Student: The target is HigB, a bacterial mRNA interferase, with this sequence: MRIIKAATIREMAHDHPRAEMALVRWLRISKAARWRHLAEVRTAFRAADEVKVASGRTVVVFNIGGNKNRLIAAIHYNMGKLYVLGFMSHREYSLDRWKESL

The starting minibinder is: SFAEIQAELNALSAALYEVYAGLGASGILSEDSPEFRGYASQILDLQIKMEEVLEKIEKEGLTEEPKKVVEEIEKRAEELLKAFEALAAQQ

Backbone model:
């Protein structure tokens, strides 16, 4: 997949140092992949899930660092592009406030 | 320009070689060590810069040859990353 806004991952790793290796792995797998639908995403990231946000769009949520963190992405399967939207702790994710700005 | 893209590709190839040489000299690393964190940060930066070079290639309308060079570098980086991740898992 083409990873759009990949530079933001630099800040995610800086802000969450313990997630850095998980982000390295996520970025390697996602860059090499050519996902056509969620089922293919789940072959690489079994816990990946689709979530509807306030705009009515659907995003994909990845578990990063053994369920400690969540990476939020928009995947355009037909264009082979993945947009990095956000990164947060599992606790912050569970509050659902991140859905309101998307 | 193609000349600017070529210079960036050469720099990425050199950076990949430096990480590879450093990793080979260091042996087994602890995830808590400054050396491990240093290599992880360099690898992450390399992966991000490769995406930035691909964006430039697309914006400039360059053809398959620059894309193939980036793909070859990414393939070597993937092999390095798998080796690095395996070393980290031996902790």

Which site does it cover?

Tutor: A mostly helical face, where HigB's hydrophobic Ala6, Ile9, Met21, Val24 and Leu27 lie among the charged Arg2, Arg10, Glu20, Arg28 and Lys31. The binder meets it with its second and third helices. All structures and outcomes here are computed predictions, with no binding measured.

Student: What does A40Y do in the binder's second helix?

Tutor: Predicted affinity falls. Ala40 rests against HigB's Glu20, whereas tyrosine lies against Met21 and Val24. The binder's Leu44 loses target Ile9 and its Phe84 loses target Met21, so the ring may be crowding its neighbours.

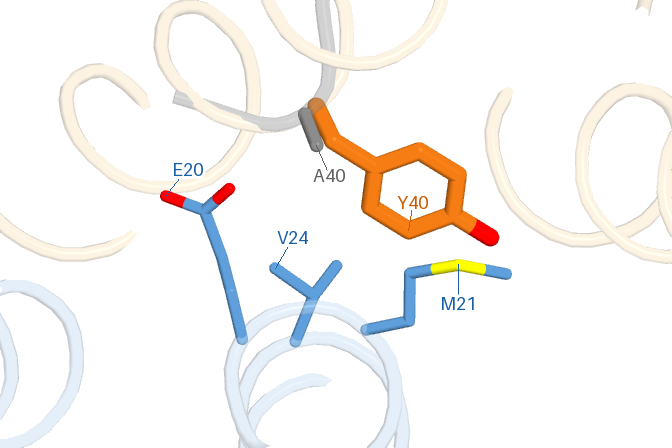
A40Y beside Glu20, Met21 and Val24, with the old side chain gray, the new one orange and target residues blue. Here and below, any dashes link polar atoms that lie close in one sampled model; the text goes by what most predictions agree on, which may be fewer bonds.

Student: And Q47I together with I48H?

Tutor: This candidate is a far poorer predicted binder, with no reliable placement on HigB. Originally, Gln47 hydrogen-bonds to the target's Val24 backbone and Lys31, while Ile48 nestles against Ala6, Ala7 and Arg10. Polar histidine may suit that patch badly, but either substitution could be responsible.

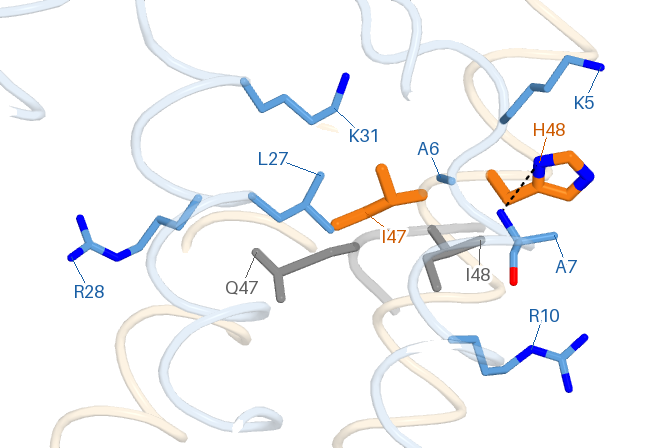
Q47I and I48H near HigB's Ala6, Arg10, Leu27 and Lys31.

Student: What about shortening an acid with E58D?

Tutor: Predicted affinity is essentially unchanged. Aspartate keeps the salt bridge to HigB's Arg2, whose flexible side chain can presumably accommodate either length. The start remains the running best.

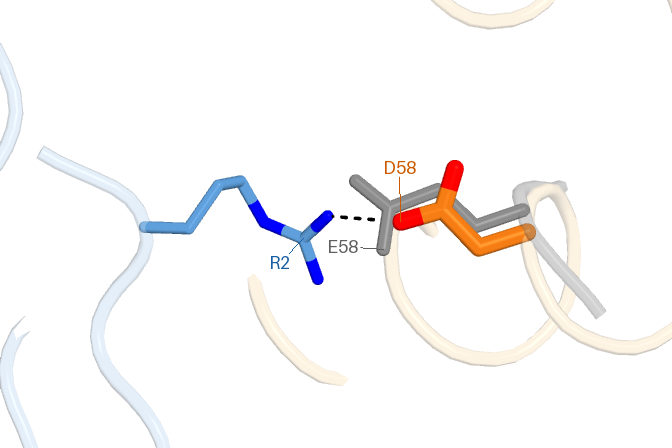
E58D with HigB's Arg2.

Student: And shortening an amide with Q47N?

Tutor: The modelled interface deteriorates. Asparagine still touches HigB's Leu27 and hydrogen-bonds to Lys31, but loses glutamine's bond to the Val24 backbone. It probably lacks the reach.

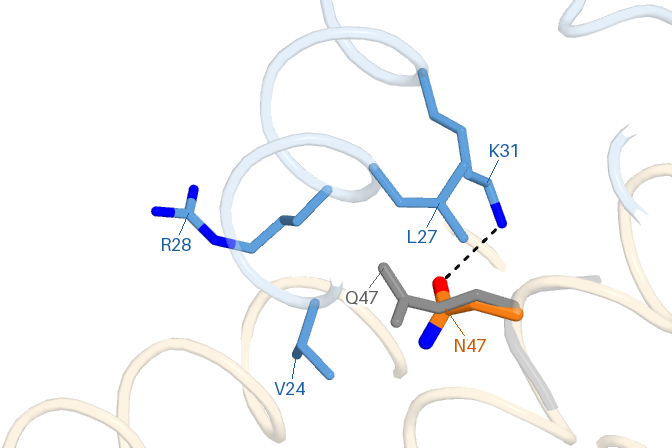
Q47N among HigB's Val24, Leu27, Arg28 and Lys31.

Student: How do A11G, Q47F and L81F fare together?

Tutor: Predicted affinity holds about level. Phe47 trades hydrogen bonds for packing against HigB's Val24, Leu27, Arg28 and Lys31. Phe81, in the third helix, extends leucine's contact with target Arg28 to Met21, Val24 and Arg25, but the binder's Glu85 loses its Arg28 salt bridge. Position 11 stays off the interface. Gains and losses may cancel, and nothing is kept.

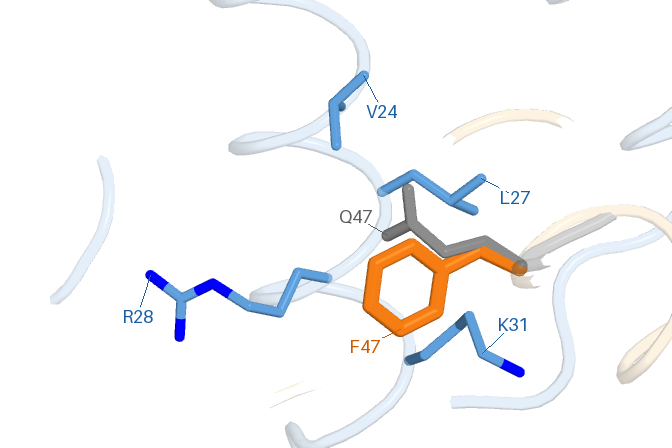
Q47F against HigB's Val24, Leu27, Arg28 and Lys31.

Student: What happens with R37Q?

Tutor: The modelled interface is much the same. Both side chains only graze HigB's Glu20, so the arginine's charge seems to add little.

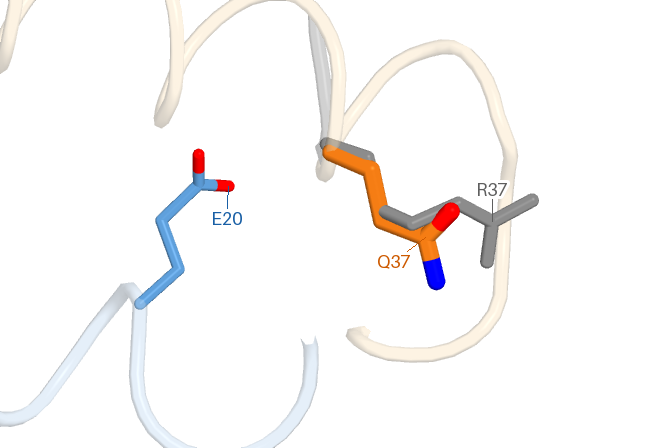
R37Q near HigB's Glu20.

Student: Suppose Q47F is paired with E74K?

Tutor: Predicted affinity falls sharply. Phe47 again packs without hydrogen bonding. Glu74 forms a salt bridge with HigB's Lys31; lysine instead bonds to that residue's backbone and brings positive charge near target Arg34. Repulsion is plausible, since Phe47 is tolerated in other company, but the charge reversal is never tested alone.

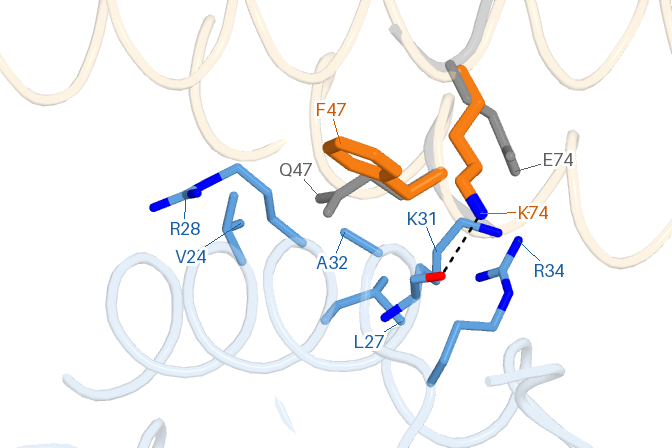
Q47F and E74K near HigB's Leu27, Arg28, Lys31 and Arg34.

Student: What about Y20L with L81I?

Tutor: This is a better predicted binder, and becomes the running best. Position 20, in the first helix, has no lasting target contact either way, and Ile81 meets HigB's Arg28 as leucine does. Nearby, the binder's Ile43 and Gln47 gain packing with target Val24, and its Leu44 with Leu23. The second helix may be seated more snugly, though neither substitution can take sole credit.

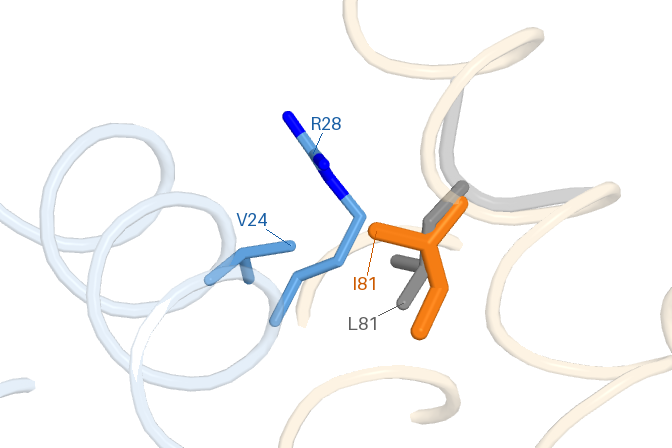
L81I with HigB's Val24 and Arg28.

Student: On that design, what do E31A and I48M do?

Tutor: Predicted affinity is much lower. Position 31, in a binder loop, makes no regular contact before or after. Met48 touches the same target residues as isoleucine: Ala6, Ala7, Ile9 and Arg10. The binder's Glu52 loses a salt bridge to Arg10, and its Gln47 a hydrogen bond to target Lys31. Flexible methionine may fit less well, but the contacts only partly explain the drop.

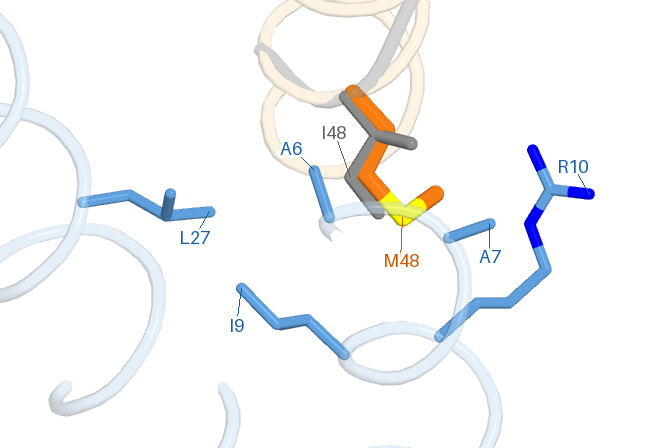
I48M against HigB's Ala6, Ala7, Ile9 and Arg10.

Student: And F84L in the third helix?

Tutor: It makes a poorer predicted binder. Leucine still touches HigB's Met21, but the neighbouring binder Glu85 loses packing with target Arg25 and Arg28. An aromatic face may suit methionine's sulfur better, or hold this helix end in place.

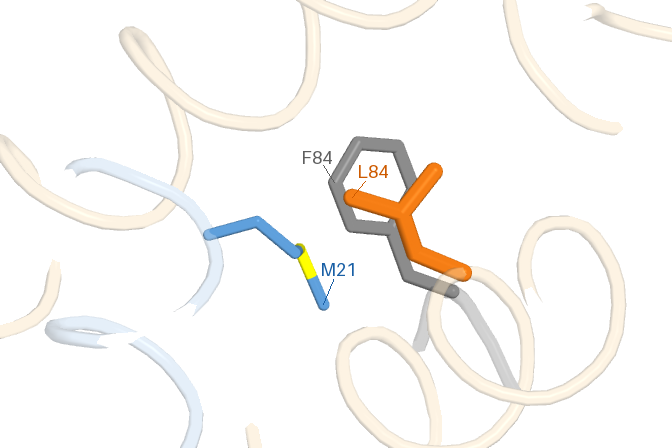
F84L beside HigB's Met21.

Student: How about Q6E, E18D and Q47M together?

Tutor: Predicted affinity rises, and all three enter the running best. Positions 6 and 18 make no sustained target contact in this pose. Met47 gives up glutamine's hydrogen bonds and lies along HigB's Val24, Leu27 and Arg28. A long, nonpolar chain plausibly suits that surface, although its share of the gain is unknown.

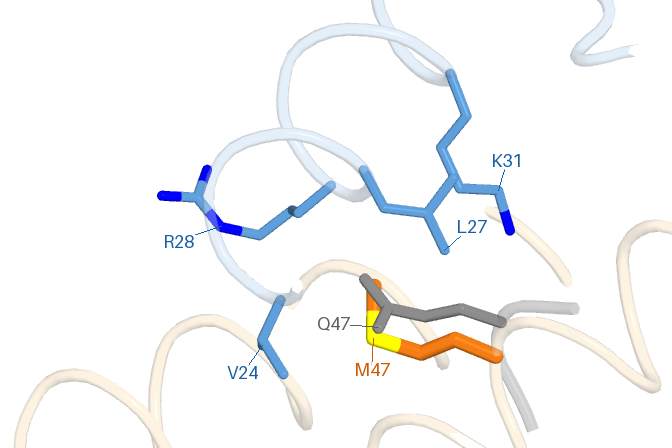
Q47M among HigB's Val24, Leu27, Arg28 and Lys31.

Student: What if K82N accompanies F84L?

Tutor: The modelled interface deteriorates. Asn82 replaces a like-charge encounter with HigB's Arg28 by a hydrogen bond, which looks favourable. However, with Leu84 against target Met21, the binder's Glu85 again loses packing with Arg25 and Arg28. That echoes F84L alone, making it the likelier cause.

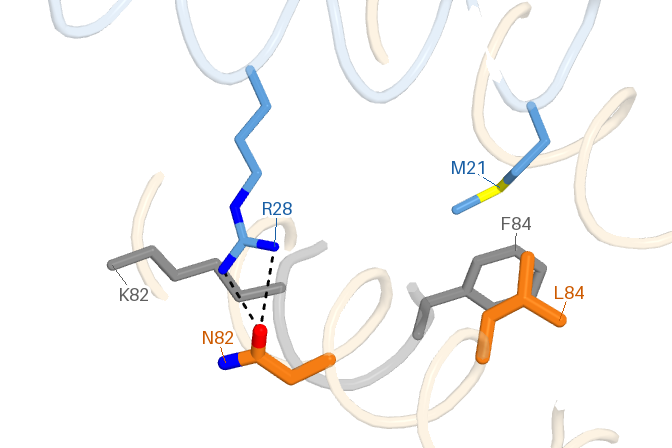
K82N and F84L with HigB's Met21 and Arg28.

Student: What does the larger side chain of A88L do?

Tutor: Predicted affinity drops steeply. Alanine scarcely reaches HigB's Met21, while leucine presses against it, and the binder's Glu85 loses target Val24. There may be little room here, though the contacts don't account for so large a loss.

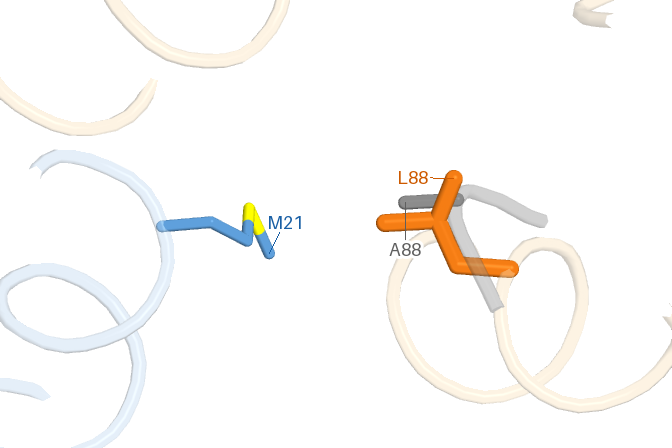
A88L beside HigB's Met21.

Student: And L9F in the first helix?

Tutor: That candidate is a much poorer predicted binder. Neither side chain has a persistent target contact, yet the binder's Ile43 and Glu85 both lose HigB's Val24. The ring may disturb packing between the binder's own helices.

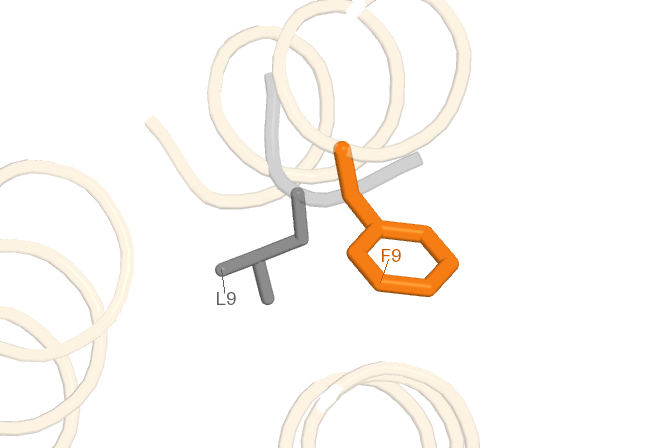
L9F, with the earlier binder superimposed on the candidate and no target residue near enough to show.

Student: What about I48M with E74D?

Tutor: Predicted affinity is far lower. Asp74 makes a salt bridge with HigB's Lys31, which Glu74 only brushes in the running best. Met48 keeps target Ala6 and Ile9 but exchanges Ala7 and Arg10 for Leu27. Both candidates containing I48M fall heavily, which suggests a preference for branched isoleucine, although each carries another substitution.

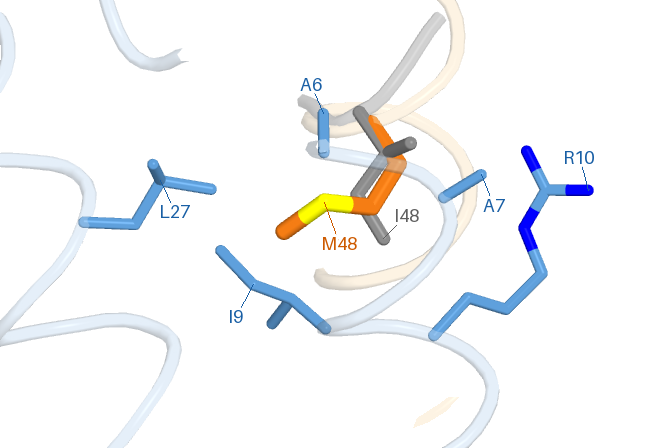
I48M among HigB's Ala6, Ala7, Ile9, Arg10 and Leu27.

Student: What does V69E do in the third helix?

Tutor: The modelled interface improves, giving a new running best. Neither valine nor glutamate engages HigB, but the pose shifts. In the first helix, Glu6 gains a salt bridge to target Arg2, and Asn10 hydrogen-bonds to Lys31. The binder's Glu78 and Ile81 leave target Arg28, and its Ile43 leaves Val24. The effect appears indirect, and the contacts don't reveal why the binder moves.

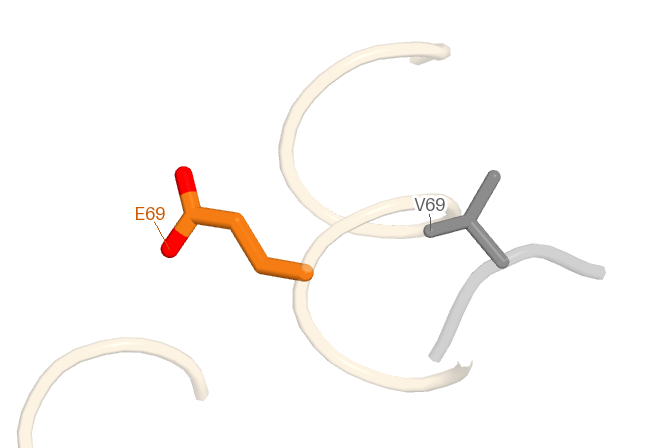
V69E, with the earlier binder superimposed on the candidate and no target residue near enough to show.

Student: And E6N on that design?

Tutor: Predicted affinity barely changes. Asparagine loses Glu6's salt bridges to HigB's Arg2 and Arg34, while the binder's Glu58 picks up Arg2. That may compensate, or these bridges may simply be worth little. Glu6 stays.

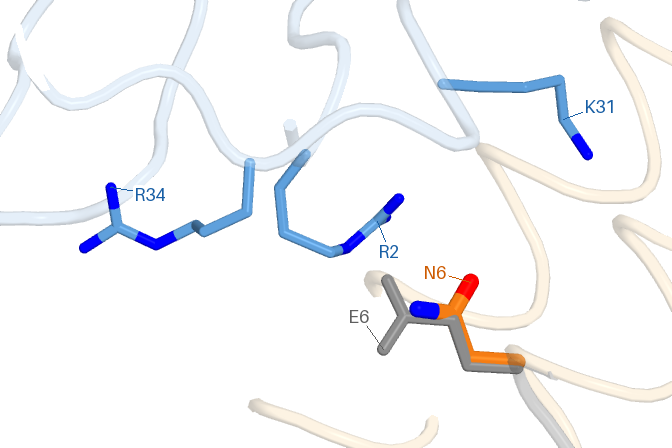
E6N near HigB's Arg2, Lys31 and Arg34.

Student: Which design is best overall?

Tutor: The one carrying Q6E, E18D, Y20L, Q47M, V69E and L81I. It is a far better predicted binder than the start, with a confidently modelled interface formed by its first and second helices.

Its sequence is: SFAEIEAELNALSAALYDVLAGLGASGILSEDSPEFRGYASQILDLMIKMEEVLEKIEKEGLTEEPKKEVEEIEKRAEELIKAFEALAAQQ

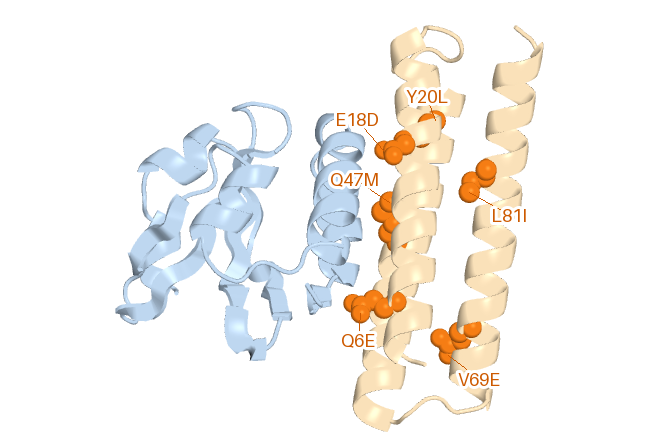
The final complex, with HigB pale blue, the binder pale orange and side chains that differ from the start as orange spheres.

Student: So what does HigB want from a binder?

Tutor: The predictions favor a nonpolar centre on the second helix. Leu44 covers target Ile9 and Val24, branched Ile48 fits against Ala6, Ala7, Ile9 and Arg10, and long Met47 spans Val24, Leu27 and Arg28. The binder's Phe36, Tyr17 and Leu20 gather around target Met21.

Around that centre, the best model answers HigB's positive charges with acids: Glu51 for Arg2 and Lys31, Asp45 for Arg10, and Asp18 for Arg28. The binder's Asn10 and Ser13 hydrogen-bond to Lys31, and its Ser41 to target Glu20. Most of these are never varied alone, while binder positions 6, 37 and 58 tolerate the polar replacements tried.

The predictions disfavor extra bulk at binder positions 9, 40 and 88, a short amide at 47 and leucine at 84. Less certainly, they argue against replacing Ile48 or putting positive charge at 74. They also respond to residues that never touch HigB, so an added contact alone is a poor guide to predicted affinity.